Student: The target is a transcriptional regulator of the Spx/MgsR family from Pseudomonadota. Its site mixes arginines and lysines with threonine hydroxyls and exposed backbone. How can a helical minibinder compensate such polar groups for the water they lose?

Target: MIVVYGLKTCDTCRKALKWLMEQGIAHRFHDLRADGLPEADLRRWMTATGPDVLVNRRGTTWRGLPPEEQAADLTAERAVTLALGQPALLKRPVFDLGQTVVVGFKAEQQAAVRQAAAS

Starting binder: SEEERLEMIEEKLDNLEEMAEEEPPEVVREYFDSLKEFIEEVEAVVSEENRERFEFLKRVYRMLKEEFERRVAREEEEQ

Structure prediction before any mutation:
Amino acid sequence: MIVVYGLKTCDTCRKALKWLMEQGIAHRFHDLRADGLPEADLRRWMTATGPDVLVNRRGTTWRGLPPEEQAADLTAERAVTLALGQPALLKRPVFDLGQTVVVGFKAEQQAAVRQAAAS
Amino acid sequence: SEEERLEMIEEKLDNLEEMAEEEPPEVVREYFDSLKEFIEEVEAVVSEENRERFEFLKRVYRMLKEEFERRVAREEEEQ
């Protein structure tokens, strides 16, 4: 069962859910605000991808951080702390495929999700 | 709710930043225009409690639009 983590207000998340339905891929949606950001999963994703992949440093929530925090190095542990406080810092969607995690919804990620679903 | 509408603006700004690098300029401009209309609708009713947050979102909108226009102008010069 693929779990899609995101926000119900996110256009890309809605596109991903529609796409999964059209592909006939079994999935469940987890809203990071309504259902919470589970720390254990976040740490697993952070280990798998690193903060540069997982954190949206071009996004509105990042731009709202104090300038000194925007300039500081983004370590994995700091990224975890920041995201637990503001889940909207994470790039969306996050596809939890069980053994792997895929972040984003471009063609490359779509191919990875299809491959995981076929297995 | 007002919170959900502000969150929608935030998510649309994030989507816009991503699509500005991927989509044709005319598609991106339509998205900017649509988002501007939504921002104006929210502005008409936004509470004083959220005024500062809302003003910040408007600043992000303007910054993204300026960045987009500069990129388009630069790319046209390179052609």
């Amino acid at each position: 069962m693929i779990v899609v983590y995101g926000l119900k207000t996110c256009d890309t998340c809605r596109k991903a859910l529609k796409w999964l339905m059209e592909q006939g891929i079994a999935h469940r949606f987890h809203d990071l605000r309504a259902d919470g950001l589970p720390e254990a999963d976040l740490r697993r994703w952070m280990t798998a991808t690193g903060p540069d992949v997982l954190v949206n440093r071009r996004g509105t929530t990042w731009r709202g951080l104090p300038p000194e925090e925007q300039a500081a190095d983004l370590t994995a542990e700091r990224a975890v702390t920041l995201a637990l406080g503001q889940p909207a810092l994470l790039k969306r969607p996050v596809f939890d495929l069980g053994q792997t995690v895929v972040v984003g919804f471009k063609a490359e990620q779509q191919a990875a999700v299809r491959q995981a679903a076929a297995s | 709710s007002e919170e959900e509408r502000l969150e929608m603006i935030e998510e649309k700004l994030d989507n816009l930043e991503e699509m500005a690098e991927e989509e044709p300029p005319e598609v991106v401009r339509e998205y900017f225009d649509s988002l501007k209309e939504f921002i104006e609708e929210v502005e008409a009713v936004v509470s004083e409690e959220n005024r500062e947050r809302f003003e910040f979102l408007k600043r992000v909108y303007r910054m993204l639009k300026e960045e987009f226009e500069r990129r388009v102008a630069r790319e046209e010069e390179e052609q």

Tutor: That depends on both chemistry and geometry, so take each replacement against the running best. All structures and outcomes here are computed, and none has been checked by experiment.

Student: Binder Glu10, in helix 1, forms a salt bridge with target Arg33. What does Glu10 to Asn do?

Tutor: The modelled interface improves greatly, and this design becomes the running best. Asn10 gives up the bridge and rests against target Thr60, as binder Val60 now does too, while binder Glu7 gains packing and a hydrogen bond with target Thr9. The shorter, neutral side chain may let the binder settle closer to these threonines.

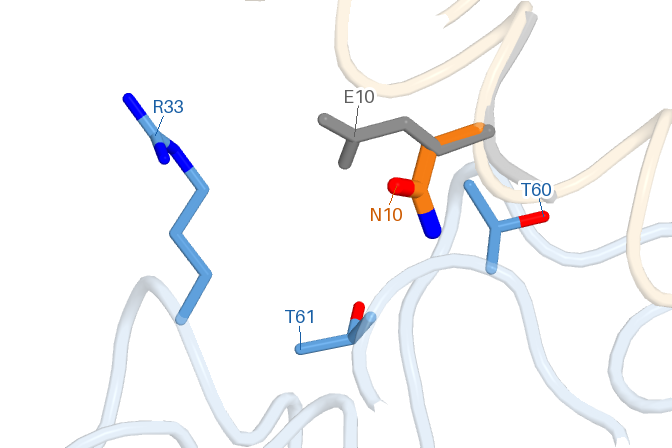
Binder Glu10 to Asn near target Arg33, Thr60 and Thr61, with the old side chain gray, the new one orange and target residues blue. Throughout, dashed lines are the polar contacts of just the one model drawn; the text goes by what most predictions agree on, which may be fewer bonds.

Student: Further along helix 1, Asp14 touches target Gly59, hydrogen-bonds to the backbone and side chain of Thr60, and pairs with Arg92. What about Asp14 to Thr?

Tutor: Predicted binding is sharply reduced. Thr14 keeps only the backbone bond. Binder Leu13 reaches target Thr60, but binder Glu17 loses target Arg58. A hydroxyl probably cannot replace a carboxylate that serves both a threonine and an arginine.

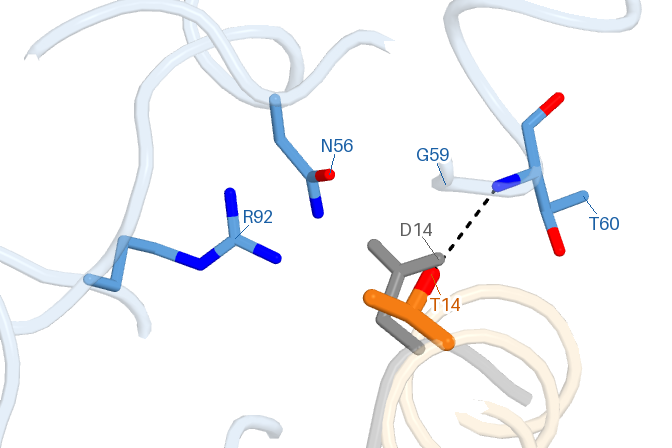
Binder Asp14 to Thr, with target Gly59, Thr60 and Arg92.

Student: Binder Glu22, at the end of helix 1, makes a salt bridge with target Lys106. How does Glu22 to Ile fare?

Tutor: It scores far below the running best. Ile22 finds no lasting partner, and binder Glu7 loses its hydrogen bond to target Thr9. The charge pair likely anchors this end of the helix, which a hydrocarbon side chain cannot do here.

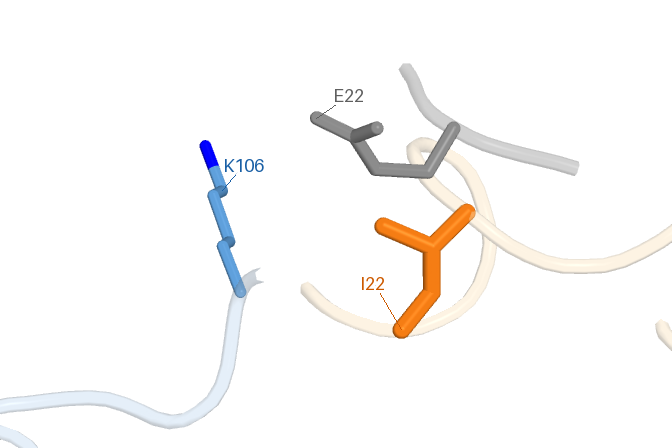
Binder Glu22 to Ile, with target Lys106.

Student: Binder Asn10 lies against target Thr60. What happens with Asn10 to Phe?

Tutor: Predicted binding is essentially unchanged, so Asn stays. The ring touches target Thr60, Thr61 and Ala88. Binder Glu11 gains a bridge to target Arg33 and binder Asn15 engages target Asp11, but binder Glu7 and Glu11 leave target Thr9 and Cys10, respectively. Gains and losses seem to cancel.

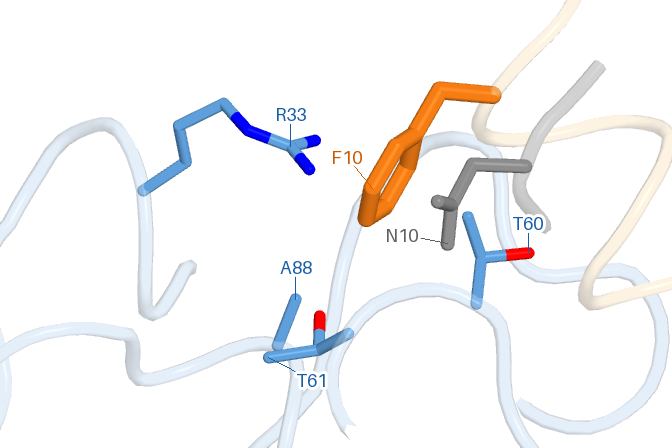
Binder Asn10 to Phe, with target Arg33, Thr60, Thr61 and Ala88.

Student: Glu17, in binder helix 1, lies along target Arg58 and pairs with its charge. And Glu17 to Lys?

Tutor: The modelled interface deteriorates. Lys17 hydrogen-bonds to the backbone of Arg58, but the salt bridge is gone and its positive charge sits near target Arg63. Trading attraction for repulsion is the likely cost.

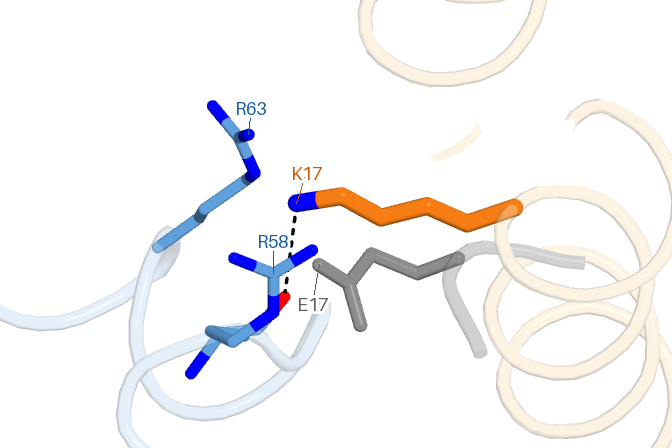
Binder Glu17 to Lys, with target Arg58 and Arg63.

Student: In the running best, Glu3, early in helix 1, touches target Arg33 and forms a salt bridge with it. What follows from Glu3 to Gln?

Tutor: The design scores about level, and the replacement is not kept. Gln3 has no persistent target contact. The bridge may be dispensable because binder Glu7 also pairs with Arg33.

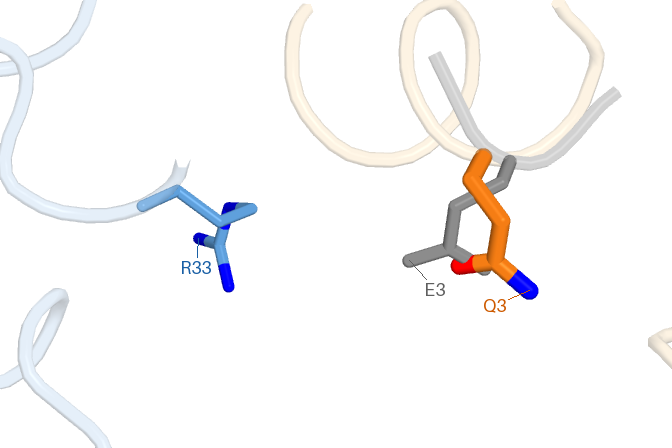
Binder Glu3 to Gln, with target Arg33.

Student: Binder Lys12, in helix 1, pairs with target Asp11 but also sits near the like charge of target Arg14. What does Lys12 to Val give?

Tutor: The calculation strongly disfavors it. The binder cannot be placed reliably, so there are no contacts to explain the result. Losing the charge could matter, as could putting a beta-branched residue, a poorer helix former, in mid-helix.

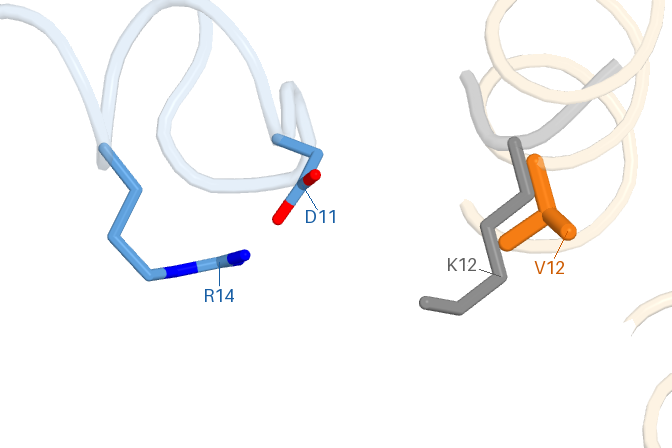
Binder Lys12 to Val, with target Asp11 and Arg14.

Student: Its neighbor, binder Glu11, touches target Leu7, Thr9 and Cys10 and bridges to Arg92. How about Glu11 to Asp?

Tutor: Predicted binding is improved, and this replacement joins Asn10 in the running best. Binder Asp11 touches and hydrogen-bonds to target Thr9, and pairs with Arg33 instead of Arg92. Binder Asn15 gains bonds to the backbone of target Thr9 and Asp11, and binder Leu13 meets target Thr60. Binder Glu7 lets go of Thr9, and binder Lys12 loses its salt bridge. Removing a methylene plausibly allows a closer fit that outweighs those losses.

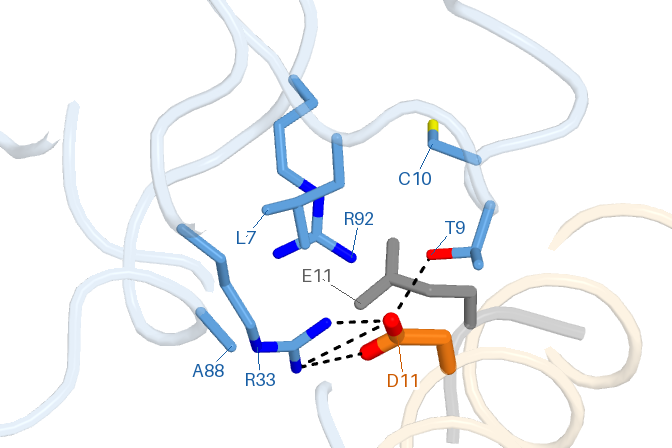
Binder Glu11 to Asp, with target Leu7, Thr9, Cys10, Arg33 and Arg92.

Student: Glu18, in binder helix 1, now hydrogen-bonds to target Thr12. What does Glu18 to Gln do?

Tutor: The modelled interface deteriorates markedly. Gln18 bonds to the backbone of target Arg92 instead. Binder Lys12 regains its bridge, but binder Asp14 loses its side-chain partners on target Thr60 and Arg92, and binder Asn15 loses target Thr9. The amide seems to shift the helix, disturbing contacts a turn away.

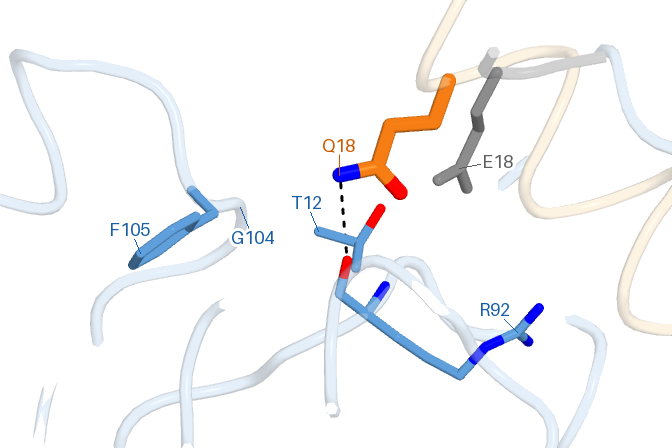
Binder Glu18 to Gln, with target Thr12, Arg92, Gly104 and Phe105.

Student: Binder Asn15 touches target Cys10 and Asp11, bonding to that aspartate's side chain and backbone and to the backbone of Thr9. And Asn15 to Ser?

Tutor: There is little change in predicted binding, and Asn remains. Ser15 still touches target Asp11 and bonds to its backbone, while binder Lys12 and Tyr31, the latter in helix 2, take up its side chain. They may compensate for what serine cannot reach.

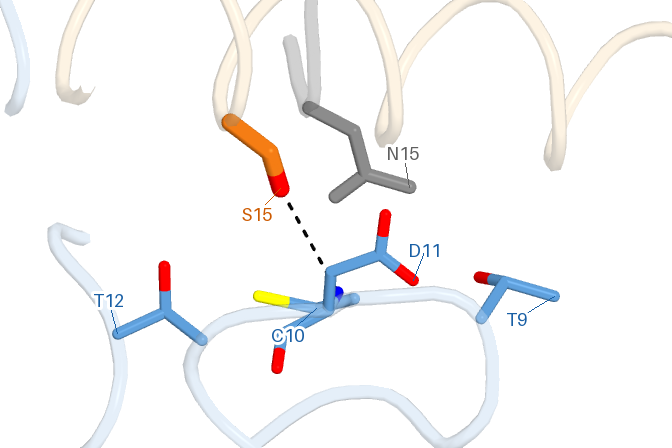
Binder Asn15 to Ser, with target Thr9, Cys10, Asp11 and Thr12.

Student: Binder Asp14 still links target Thr60 and Arg92. What happens with Asp14 to Glu?

Tutor: That design scores below the running best. Glu14 keeps the Arg92 bridge and the Thr60 backbone bond, and extends to target Thr61. However, binder Glu17 moves from target Arg58 to Gly59 and Thr60, and binder Val60 leaves target Arg63. The charge suits the site, but the added length probably displaces neighboring contacts.

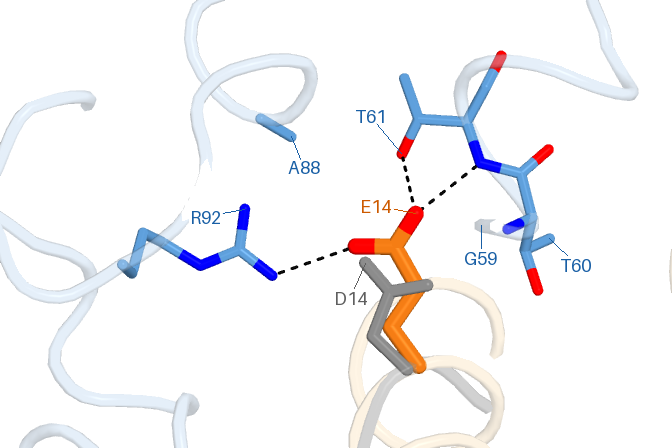
Binder Asp14 to Glu, with target Gly59, Thr60, Thr61 and Arg92.

Student: Binder Glu21, late in helix 1, only grazes target Arg58. What about Glu21 to Trp?

Tutor: The calculation has no real preference, so Glu stays. Trp21 also just brushes Arg58, suggesting that the position is too peripheral for a large ring to contribute.

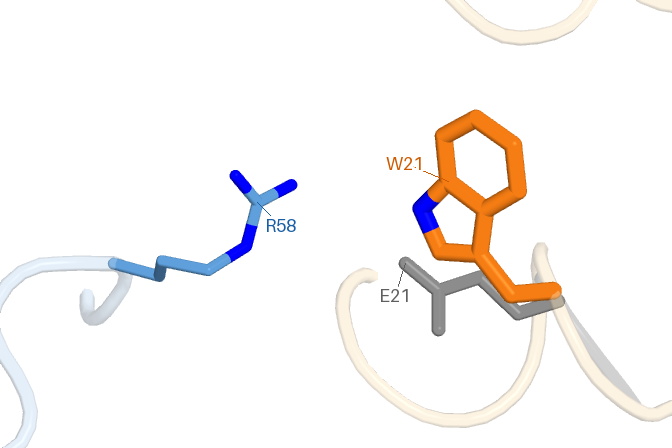
Binder Glu21 to Trp, with target Arg58.

Student: In binder helix 3, Phe56 sits against target Thr60, Arg63 and Gly64. How does Phe56 to Trp fare?

Tutor: Predicted binding is greatly reduced. Trp56 keeps Arg63 and Gly64 but loses Thr60, and binder Val60 comes off Arg63. New polar links, from binder Glu17 to target Arg63 and binder Tyr31 to target Asp11, do not rescue it. The bulkier ring may prop helix 3 away from the surface.

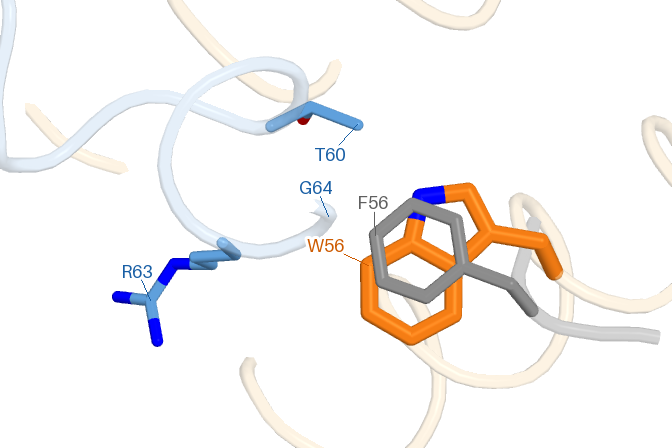
Binder Phe56 to Trp, with target Thr60, Arg63 and Gly64.

Student: Binder Asn10 now touches target Thr60 and hydrogen-bonds to Thr61. What does Asn10 to Arg give?

Tutor: It is disfavored by the calculation. Arg10 reaches target Thr60 and Ala88 but brings positive charge near Arg33 and Arg92. Among other shifts, binder Glu4 gains a bridge to target Lys8, while binder Asp11 loses its own to Arg33. Repulsion likely outweighs the gains.

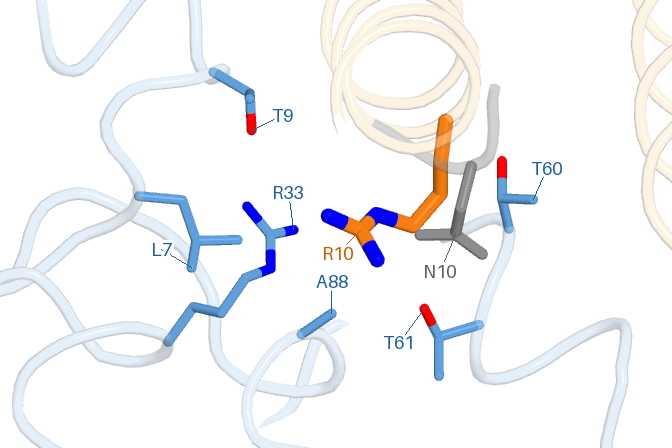
Binder Asn10 to Arg, with target Arg33, Thr60, Thr61 and Ala88.

Student: And binder Asp14 to Lys, where the aspartate bonds to target Thr60 and pairs with Arg92?

Tutor: The design falls far below the running best, and no dependable bound arrangement emerges. Contacts therefore cannot tell us why, though a long, positive side chain would be expected to repel Arg92.

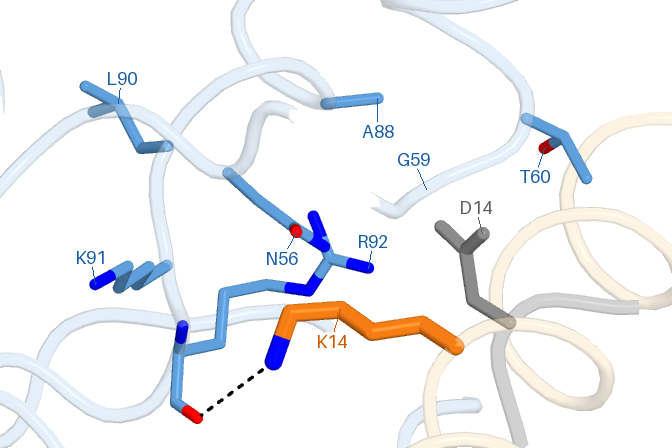
Binder Asp14 to Lys, with target Gly59, Thr60, Lys91 and Arg92.

Student: What about binder Asn10 to Pro, replacing the amide that meets target Thr60 and Thr61?

Tutor: The modelled interface deteriorates severely. Pro10 touches Thr60 but makes no bond to Thr61. Contacts rearrange along the helix: binder Asp11 gains target Arg92, for example, while binder Leu13 loses target Thr60 and binder Asn15 loses target Thr9. Proline lacks a backbone NH and probably distorts helix 1.

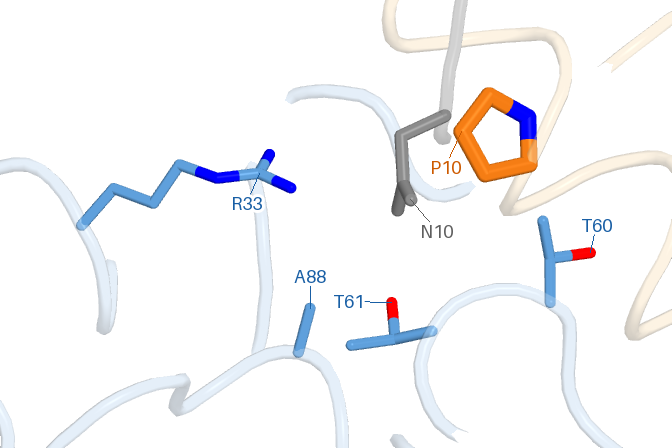
Binder Asn10 to Pro, with target Arg33, Thr60, Thr61 and Ala88.

Student: Which design comes out best overall?

Tutor: The one carrying Glu10 to Asn and Glu11 to Asp. It scores far above the start, and its interface is predicted with confidence.

Final binder: SEEERLEMINDKLDNLEEMAEEEPPEVVREYFDSLKEFIEEVEAVVSEENRERFEFLKRVYRMLKEEFERRVAREEEEQ

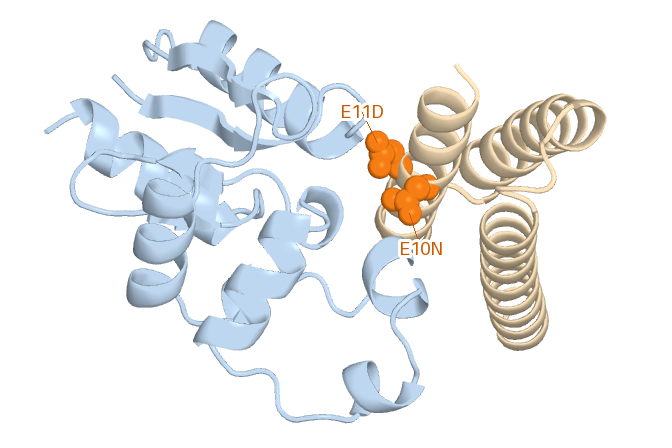
The whole final complex, with the target pale blue, the binder pale orange and the replaced side chains, Asn10 and Asp11, as orange spheres.

Student: So what does this target want from a binder?

Tutor: The predictions favor an acidic face on helix 1 with closely matched side-chain lengths. Binder Asp14, joining target Thr60 and Arg92, is preferred to Thr, Glu or Lys. Binder position 11 also does better with the shorter acid, facing target Thr9 and Arg33. Binder Glu17, Glu18 and Glu22 appear worth keeping for target Arg58, Thr12 and Lys106, respectively, though each is compared with only one alternative.

At binder position 10, the calculation favors a neutral, helix-compatible residue against target Thr60, with Asn and Phe about level. In helix 3, it prefers Phe56 to the larger Trp over target Thr60, Arg63 and Gly64, with binder Val60 and Met63 packing alongside. Binder positions 3, 15 and 21 tolerate the replacements considered.

The predictions argue against positive charge at binder positions 10, 14 and 17, near the target's arginines, and against Pro at 10 or Val in place of Lys12, either of which may unsettle the helix that carries most of the interface.